# Side-chain replacements in a minibinder for a transthyretin-like protein

A phenylalanine on a β-strand gave this binding site an aromatic landmark, among neighboring strands and loops that mixed hydrophobic and charged residues. The target was a transthyretin-like family protein from Strongyloidea.

Target sequence: MYRALLIVVMLAVGEAVRDQSIAVKGRLLCGSGPAKNVRVKLIDTDTGRPDDMLDQGYTDTNGDFSLSGGTAETTDIDPILRIYHDCNDVTGLANVPKPGSRKVTFRLPGKYITYAKQPKTTMDIGAVNLELHFLDEGREYIVS

Starting minibinder, 64 residues: GVKPVLIEQENSYVLVAFFYNKDGTLKKYIQVPFYKSEGVKEITVTFEGKKYKFDIDELKKDAQ

The predicted pose of the binder on its target:
């Protein structure tokens, strides 16, 4: 009587991760001139997780920036561009500098997500003038 | 020419209309912030006496 040896193939059951990447560029202005040395961060904000830093840098002397990065995870990333700056960041009549920095957050469209380690396209936001008040902005008192 | 860009924030959008010279250099930009809750369907920008209308729902499709 043959007992068939049941070979159970134990597949490692882990969460399937996908490489996801995104790239963004643009120019930041402060009034009539470039917003130089402005902190910019490319971040994945996925729900239910701490934010992941995908890339970061500073605008150059022309106010230009270019960031790209990616991560591997099971859910689609929720990429944002976050900008920390002091453009037009003064208190009323005396023009006293406010403590901390203005924090502006832009959501990046999902169509710019590449399911690979290297982005296929770069989102160009064009030129954005930081002197204007954004309806969705906050403050950050310690910027790294 | 004119090129619109729609920038999304948590509860708002910013429409940026870029106006270019024939040589491709930027002549002017106009930033128009508005709340998502306002349900804006169209924004009209006046530049050099001409009206430019931007369909917000069409621009949202480009952001998807």
């Amino acid at each position: 009587m043959y007992r068939a040896l049941l070979i159970v193939v134990m597949l490692a059951v882990g969460e399937a991760v996908r490489d996801q990447s995104i790239a963004v560029k643009g120019r930041l202005l402060c009034g009539s001139g470039p917003a130089k040395n402005v902190r910019v961060k490319l971040i994945d904000t996925d729900t239910g997780r701490p934010d992941d830093m995908l890339d970061q840098g500073y605008t150059d002397t022309n106010g230009d920036f270019s960031l790209s990065g990616g991560t591997a995870e099971t859910t689609d990333i929720d990429p944002i561009l976050r900008i920390y700056h002091d453009c037009n960041d003064v208190t009323g009549l005396a023009n006293v500098p406010k403590p901390g920095s203005r924090k502006v957050t832009f959501r990046l469209p999902g169509k710019y997500i590449t399911y690979a380690k290297q982005p296929k396209t770069t989102m160009d936001i064009g030129a954005v003038n930081l002197e204007l008040h954004f309806l969705d902005e906050g403050r950050e008192y310690i910027v790294s | 020419g004119v090129k619109p860009v729609l920038i999304e924030q948590e509860n708002s959008y910013v429409l940026v209309a870029f106006f270019y010279n024939k040589d491709g250099t930027l002549k002017k930009y106009i930033q128009v912030p508005f709340y998502k809750s306002e349900g804006v369907k169209e924004i009209t920008v006046t530049f050099e006496g001409k009206k430019y209308k931007f369909d917000i729902d069409e621009l949202k499709k480009d952001a998807q």

All structures and outcomes described here were predicted by a model, and none was checked by experiment.

The starting binder faced the target with three strands. Its first strand and the following loop met target F106 and R107, while the second and third reached target A127, N129, F134 and L135. Its C-terminal end lay beside target K111. Each trial was built on and compared with the current lead, initially this design.

## Trial 1: Y35P

Y35P, in the binder's third strand, left predicted binding about the same and was not kept. Proline rested against target L135 as tyrosine had, suggesting that this contact did not need an aromatic ring. Hydrogen bonds from binder N11 to target D136 and from binder Q64 to target K111 were lost without evident cost.

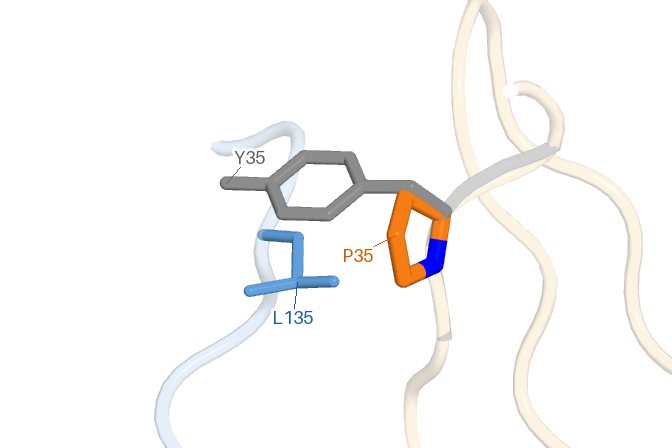
Y35P beside target L135, with the old side chain in gray, the new one in orange and the target in blue. Throughout, dashed lines are the polar contacts of just the one model drawn; the text follows the consensus of the predictions, so the two can differ.

## Trial 2: E8I and Q9Y

Combining E8I in the first strand with Q9Y in the next loop gave a much poorer predicted binder. Binder E8 had formed a backbone hydrogen bond and a salt bridge with target R107. Binder Q9 had hydrogen-bonded to the backbone of target T105 and D136 while touching F106 and F134. The variant could not be placed reliably, and the pair alone did not reveal which replacement was responsible.

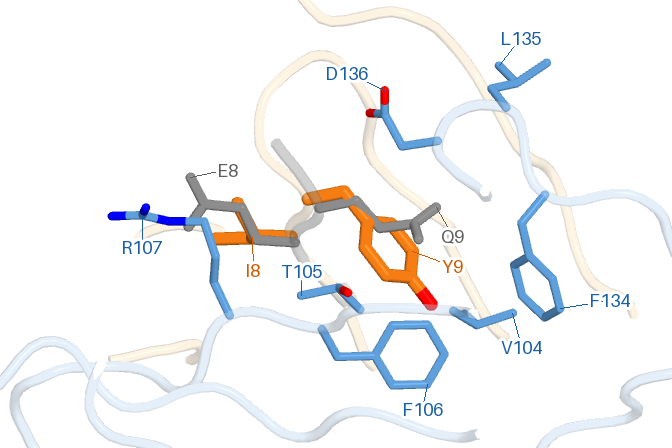
E8I and Q9Y laid onto the earlier pose, near target T105, F106, R107 and D136.

## Trial 3: E8M

The calculation disfavored E8M. Methionine is long and flexible like glutamate but offers target R107 no strongly polar group, so this strand position may prefer a polar side chain. The variant's own contacts were uncertain.

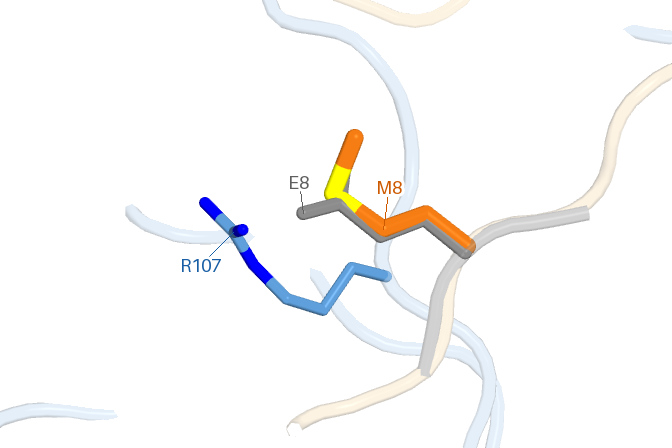
E8M beside target R107.

## Trial 4: Q9Y

On its own, Q9Y was strongly disfavored. No dependable binding geometry emerged, but tyrosine was probably too bulky for this loop position and unable to reproduce glutamine's hydrogen bonds to the target backbone. A large loss therefore did not require E8I.

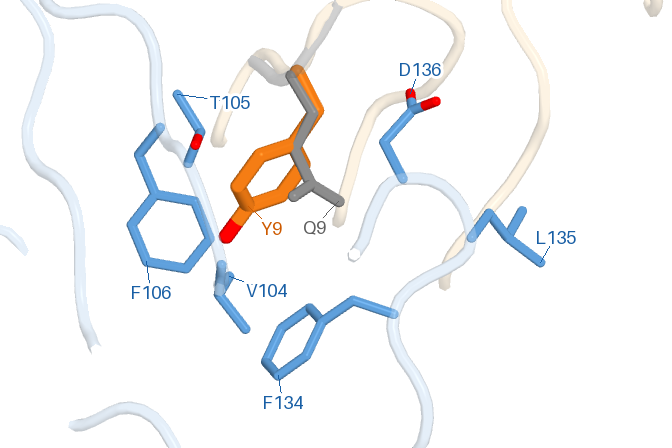
Q9Y superimposed on the earlier pose, among target T105, F106, F134 and D136.

## Trial 5: D62H

D62H, in the binder's helix, made a poorer predicted binder. Aspartate had hydrogen-bonded to target K111 through its backbone, which histidine could also do in principle, and the variant's placement was unclear. The contacts did not explain the result, although losing a negative charge near lysine may have mattered.

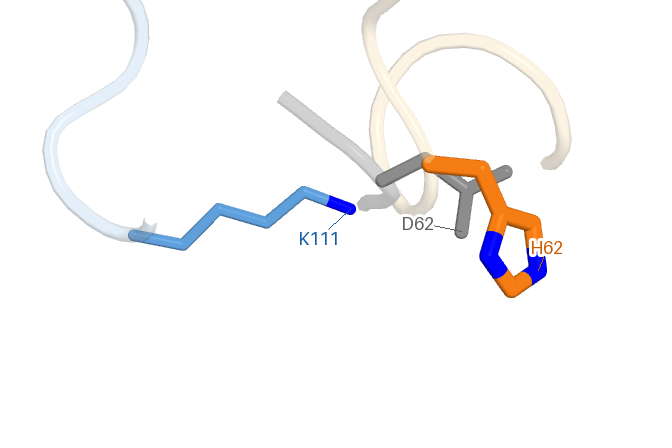
D62H beside target K111.

## Trial 6: I7R and P33R

The calculation strongly disfavored I7R together with P33R. Binder I7, in the first strand, had leaned on target F106, and binder P33, in the third, on target L135. The model found no convincing arrangement for the variant. Long, charged side chains probably suited these hydrophobic surfaces badly, though their separate effects were unknown.

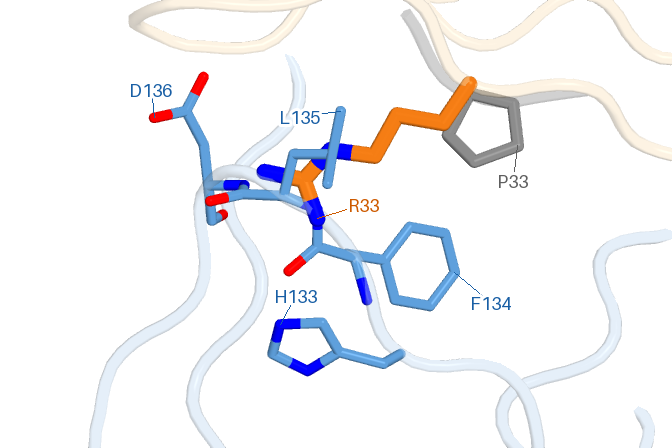
P33R laid onto the earlier pose, near target H133, F134, L135 and D136.

## Trial 7: F18N

F18N, in the second strand, gave a much better predicted binder and became the current lead. Phenylalanine had lain against target G126 and A127, whereas asparagine hydrogen-bonded to the backbone of A127. Binder V5 also gained contact with target I125.

Glycine and alanine offer a large ring little side-chain surface, but they leave the backbone accessible. A small amide plausibly made better use of such a stretch.

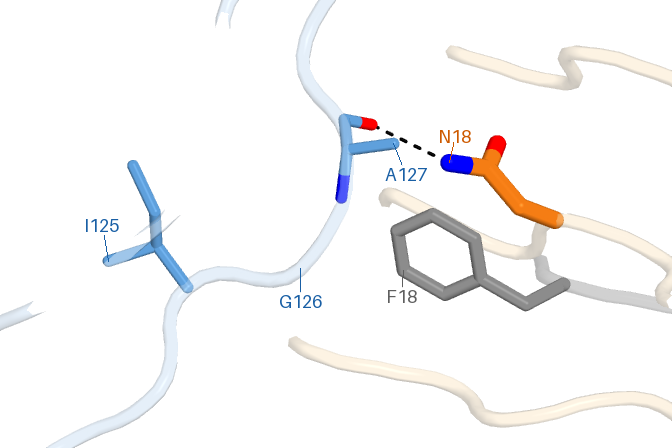
F18N beside target I125, G126 and A127.

## Trial 8: N18M

N18M was disfavored, so asparagine stayed. Methionine restored packing against target G126 and A127 but gave up the hydrogen bond. Both hydrophobic residues seen here thus fell short of asparagine, supporting the inference that the polar contact mattered more than covering the surface.

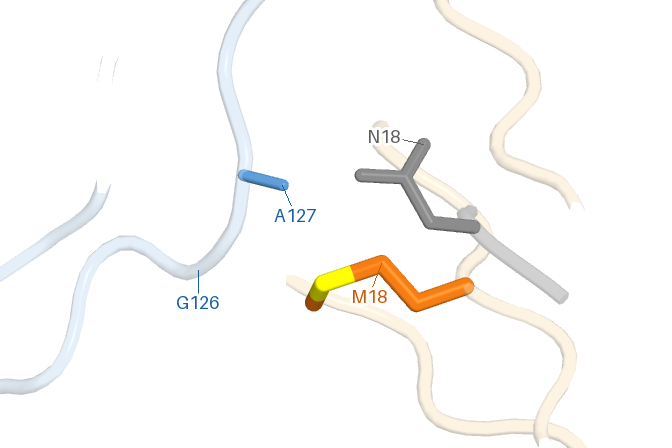
N18M beside target G126 and A127.

## Trial 9: I7L and A63L

I7L in the first strand and A63L in the helix together made a better predicted binder, and both were carried forward. Binder L7 kept the contact with target F106 and also reached I125, while position 63 only grazed target P109 before and after.

Elsewhere, binder Q31 gained contact with target F134, binder D62 traded its backbone hydrogen bond to target K111 for a salt bridge, and binder Q9 lost its hydrogen bond to target D136. The gain could not be assigned to either replacement alone.

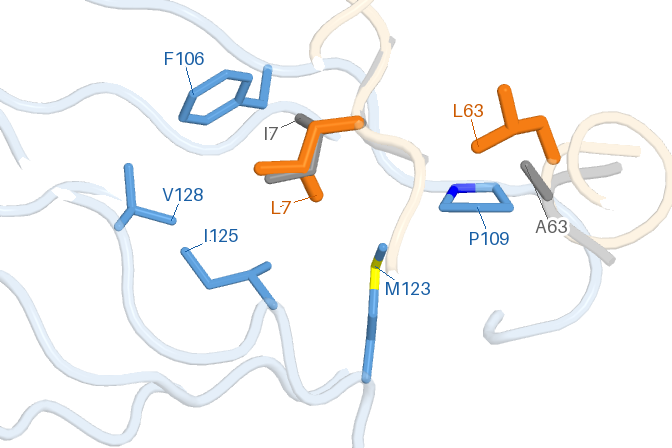
I7L and A63L with target F106, P109 and I125.

## Trial 10: Q64L

The calculation was indifferent to Q64L at the binder's C-terminus, and the current lead stood. Leucine kept glutamine's backbone hydrogen bond with target K111, an interaction that does not use the side chain. A hydrogen bond between binder Y29 and target E131 disappeared with little effect.

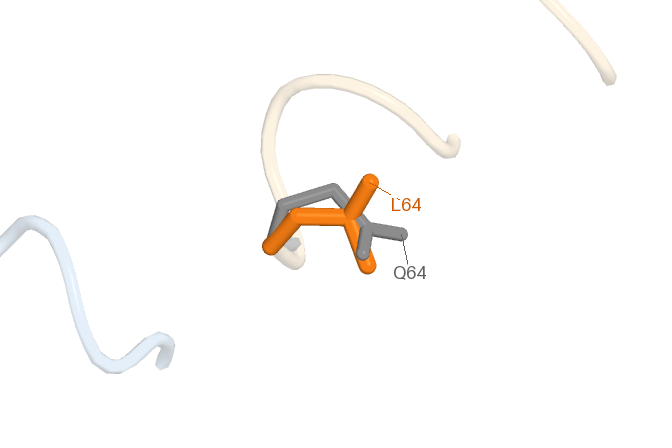
Q64L, with no target residue near enough to be drawn.

## Trial 11: Y29V

Y29V, in the third strand, was favored and joined the current lead. Tyrosine had touched target N129 and hydrogen-bonded to it and to E131, whereas valine sat against A127. Binder N18 and L26 also gained packing against target A127, and binder K3 formed a salt bridge with target D124, although binder Q31 lost contact with target F134.

The smaller, strand-favoring valine may have let the sheet settle closer around target A127, outweighing the lost hydrogen bonds.

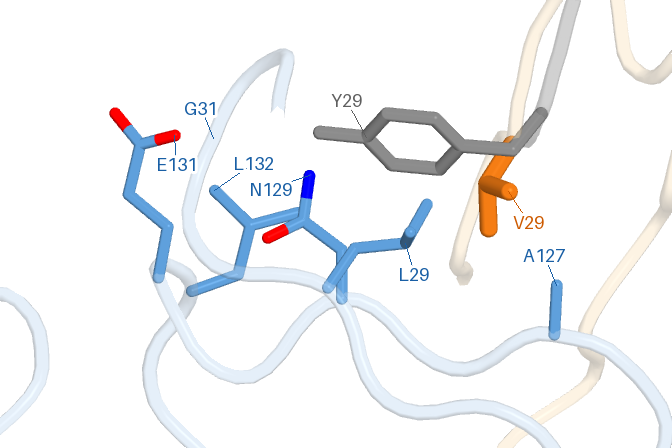
Binder Y29V near target A127, N129 and E131.

## Trial 12: E8R and Q64R

E8R with Q64R gave neither a better nor a poorer predicted binder, and the pair was not retained. Binder positions 8 and 64 kept their backbone hydrogen bonds to target R107 and K111, respectively, even though R8 brought a positive charge close to R107.

In the current lead, E8 no longer made its original salt bridge. Its backbone pairing seemed to matter more than its charge, and the tolerance of arginine was consistent with a preference for polar residues there.

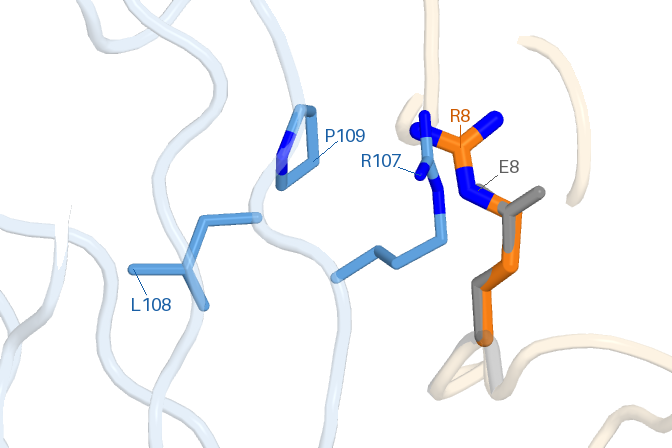
E8R near target R107, L108 and P109.

## Trial 13: L7K and N11D

A much poorer predicted binder resulted from L7K combined with N11D. Binder L7 had covered target F106 and I125, and the backbone of binder loop residue N11 had hydrogen-bonded to target D136. The variant had no trustworthy placement. Lysine may have put a charge on a hydrophobic patch, and aspartate may have repelled D136, but neither effect was isolated.

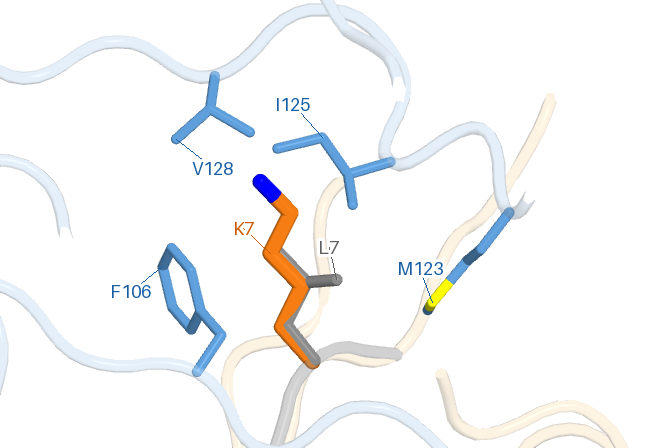
L7K overlaid on the earlier pose, near target F106, M123, I125 and V128.

## Trial 14: L26V

L26V, in a binder loop, made little difference to the prediction, and leucine stayed. Both side chains touched target A127, so the shorter one apparently sufficed for this small hydrophobic contact.

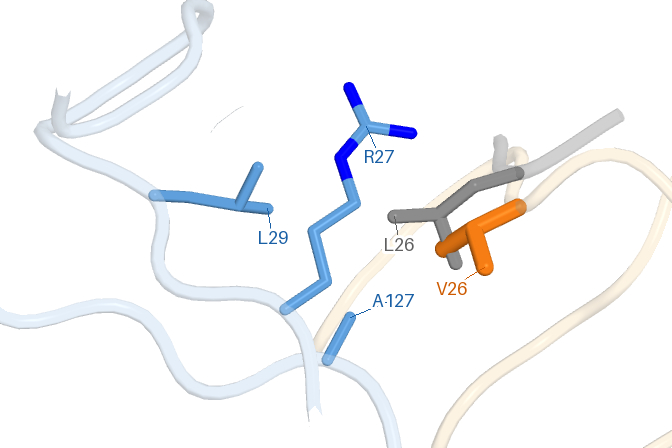
L26V near target R27, L29 and A127.

## Trial 15: Q31L

Q31L, in the third strand, came out level with the current lead and was not adopted. Glutamine had hydrogen-bonded to the backbone of target N129 while touching N129 and L132. Leucine lost that bond, kept the packing and added target V128, perhaps an even exchange.

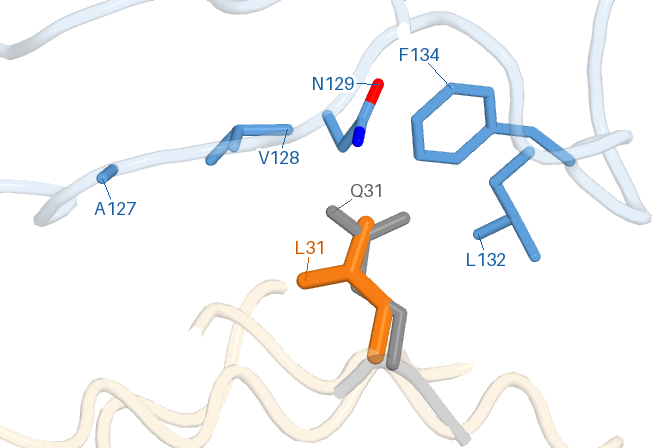
Q31L among target V128, N129 and L132.

## Trial 16: L7I

Restoring isoleucine with L7I gave a comparable predicted binder, so leucine remained. Isoleucine touched target F106 but not I125, while binder Q9 regained contact with target F134. Either isomer served in this background, a reason not to credit the gain in trial 9 simply to leucine's longer reach.

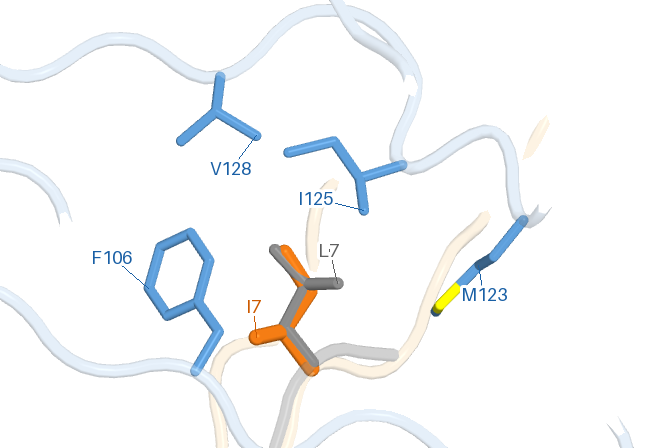
L7I near target F106, M123, I125 and V128.

## The final design

The best design overall came from trial 11. It carried I7L, F18N, Y29V and A63L and was a much better predicted binder than the start, with a confidently modelled interface.

Final sequence: GVKPVLLEQENSYVLVANFYNKDGTLKKVIQVPFYKSEGVKEITVTFEGKKYKFDIDELKKDLQ

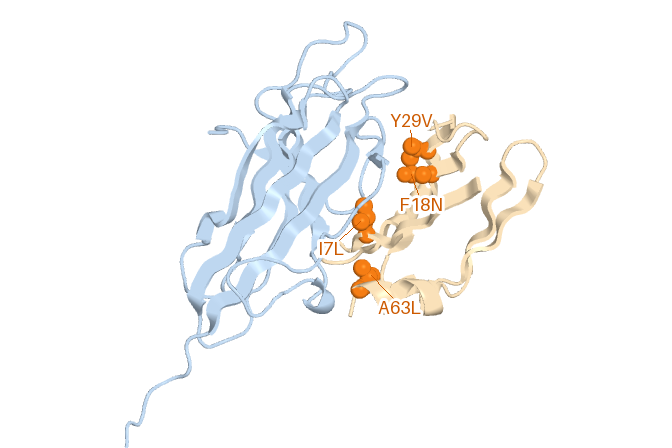
The whole final complex, with the target in pale blue, the binder in pale orange and side chains that differ from the start as orange spheres.

## What this target wants from a binder

The predictions favored hydrophobic side chains against the target's hydrophobic patches and amides against its accessible backbone. On the binder, that meant leucine or isoleucine at position 7 against target F106, glutamine at 9 bonding to target T105, and asparagine at 18 bonding to target A127. A compact valine at binder position 29, also beside A127, was preferred to tyrosine.

Binder position 8 paired with the backbone of target R107 and accepted glutamate or, alongside Q64R, arginine. Aspartate suited binder position 62 near target K111. Binder positions 26, 31, 35 and 64 tolerated the replacements tried.

The predictions argued against tyrosine at binder position 9, large hydrophobic residues at 18, methionine at 8 and histidine at 62. Charges at binder positions 7, 11 and 33 also looked risky, although that evidence came only from paired replacements.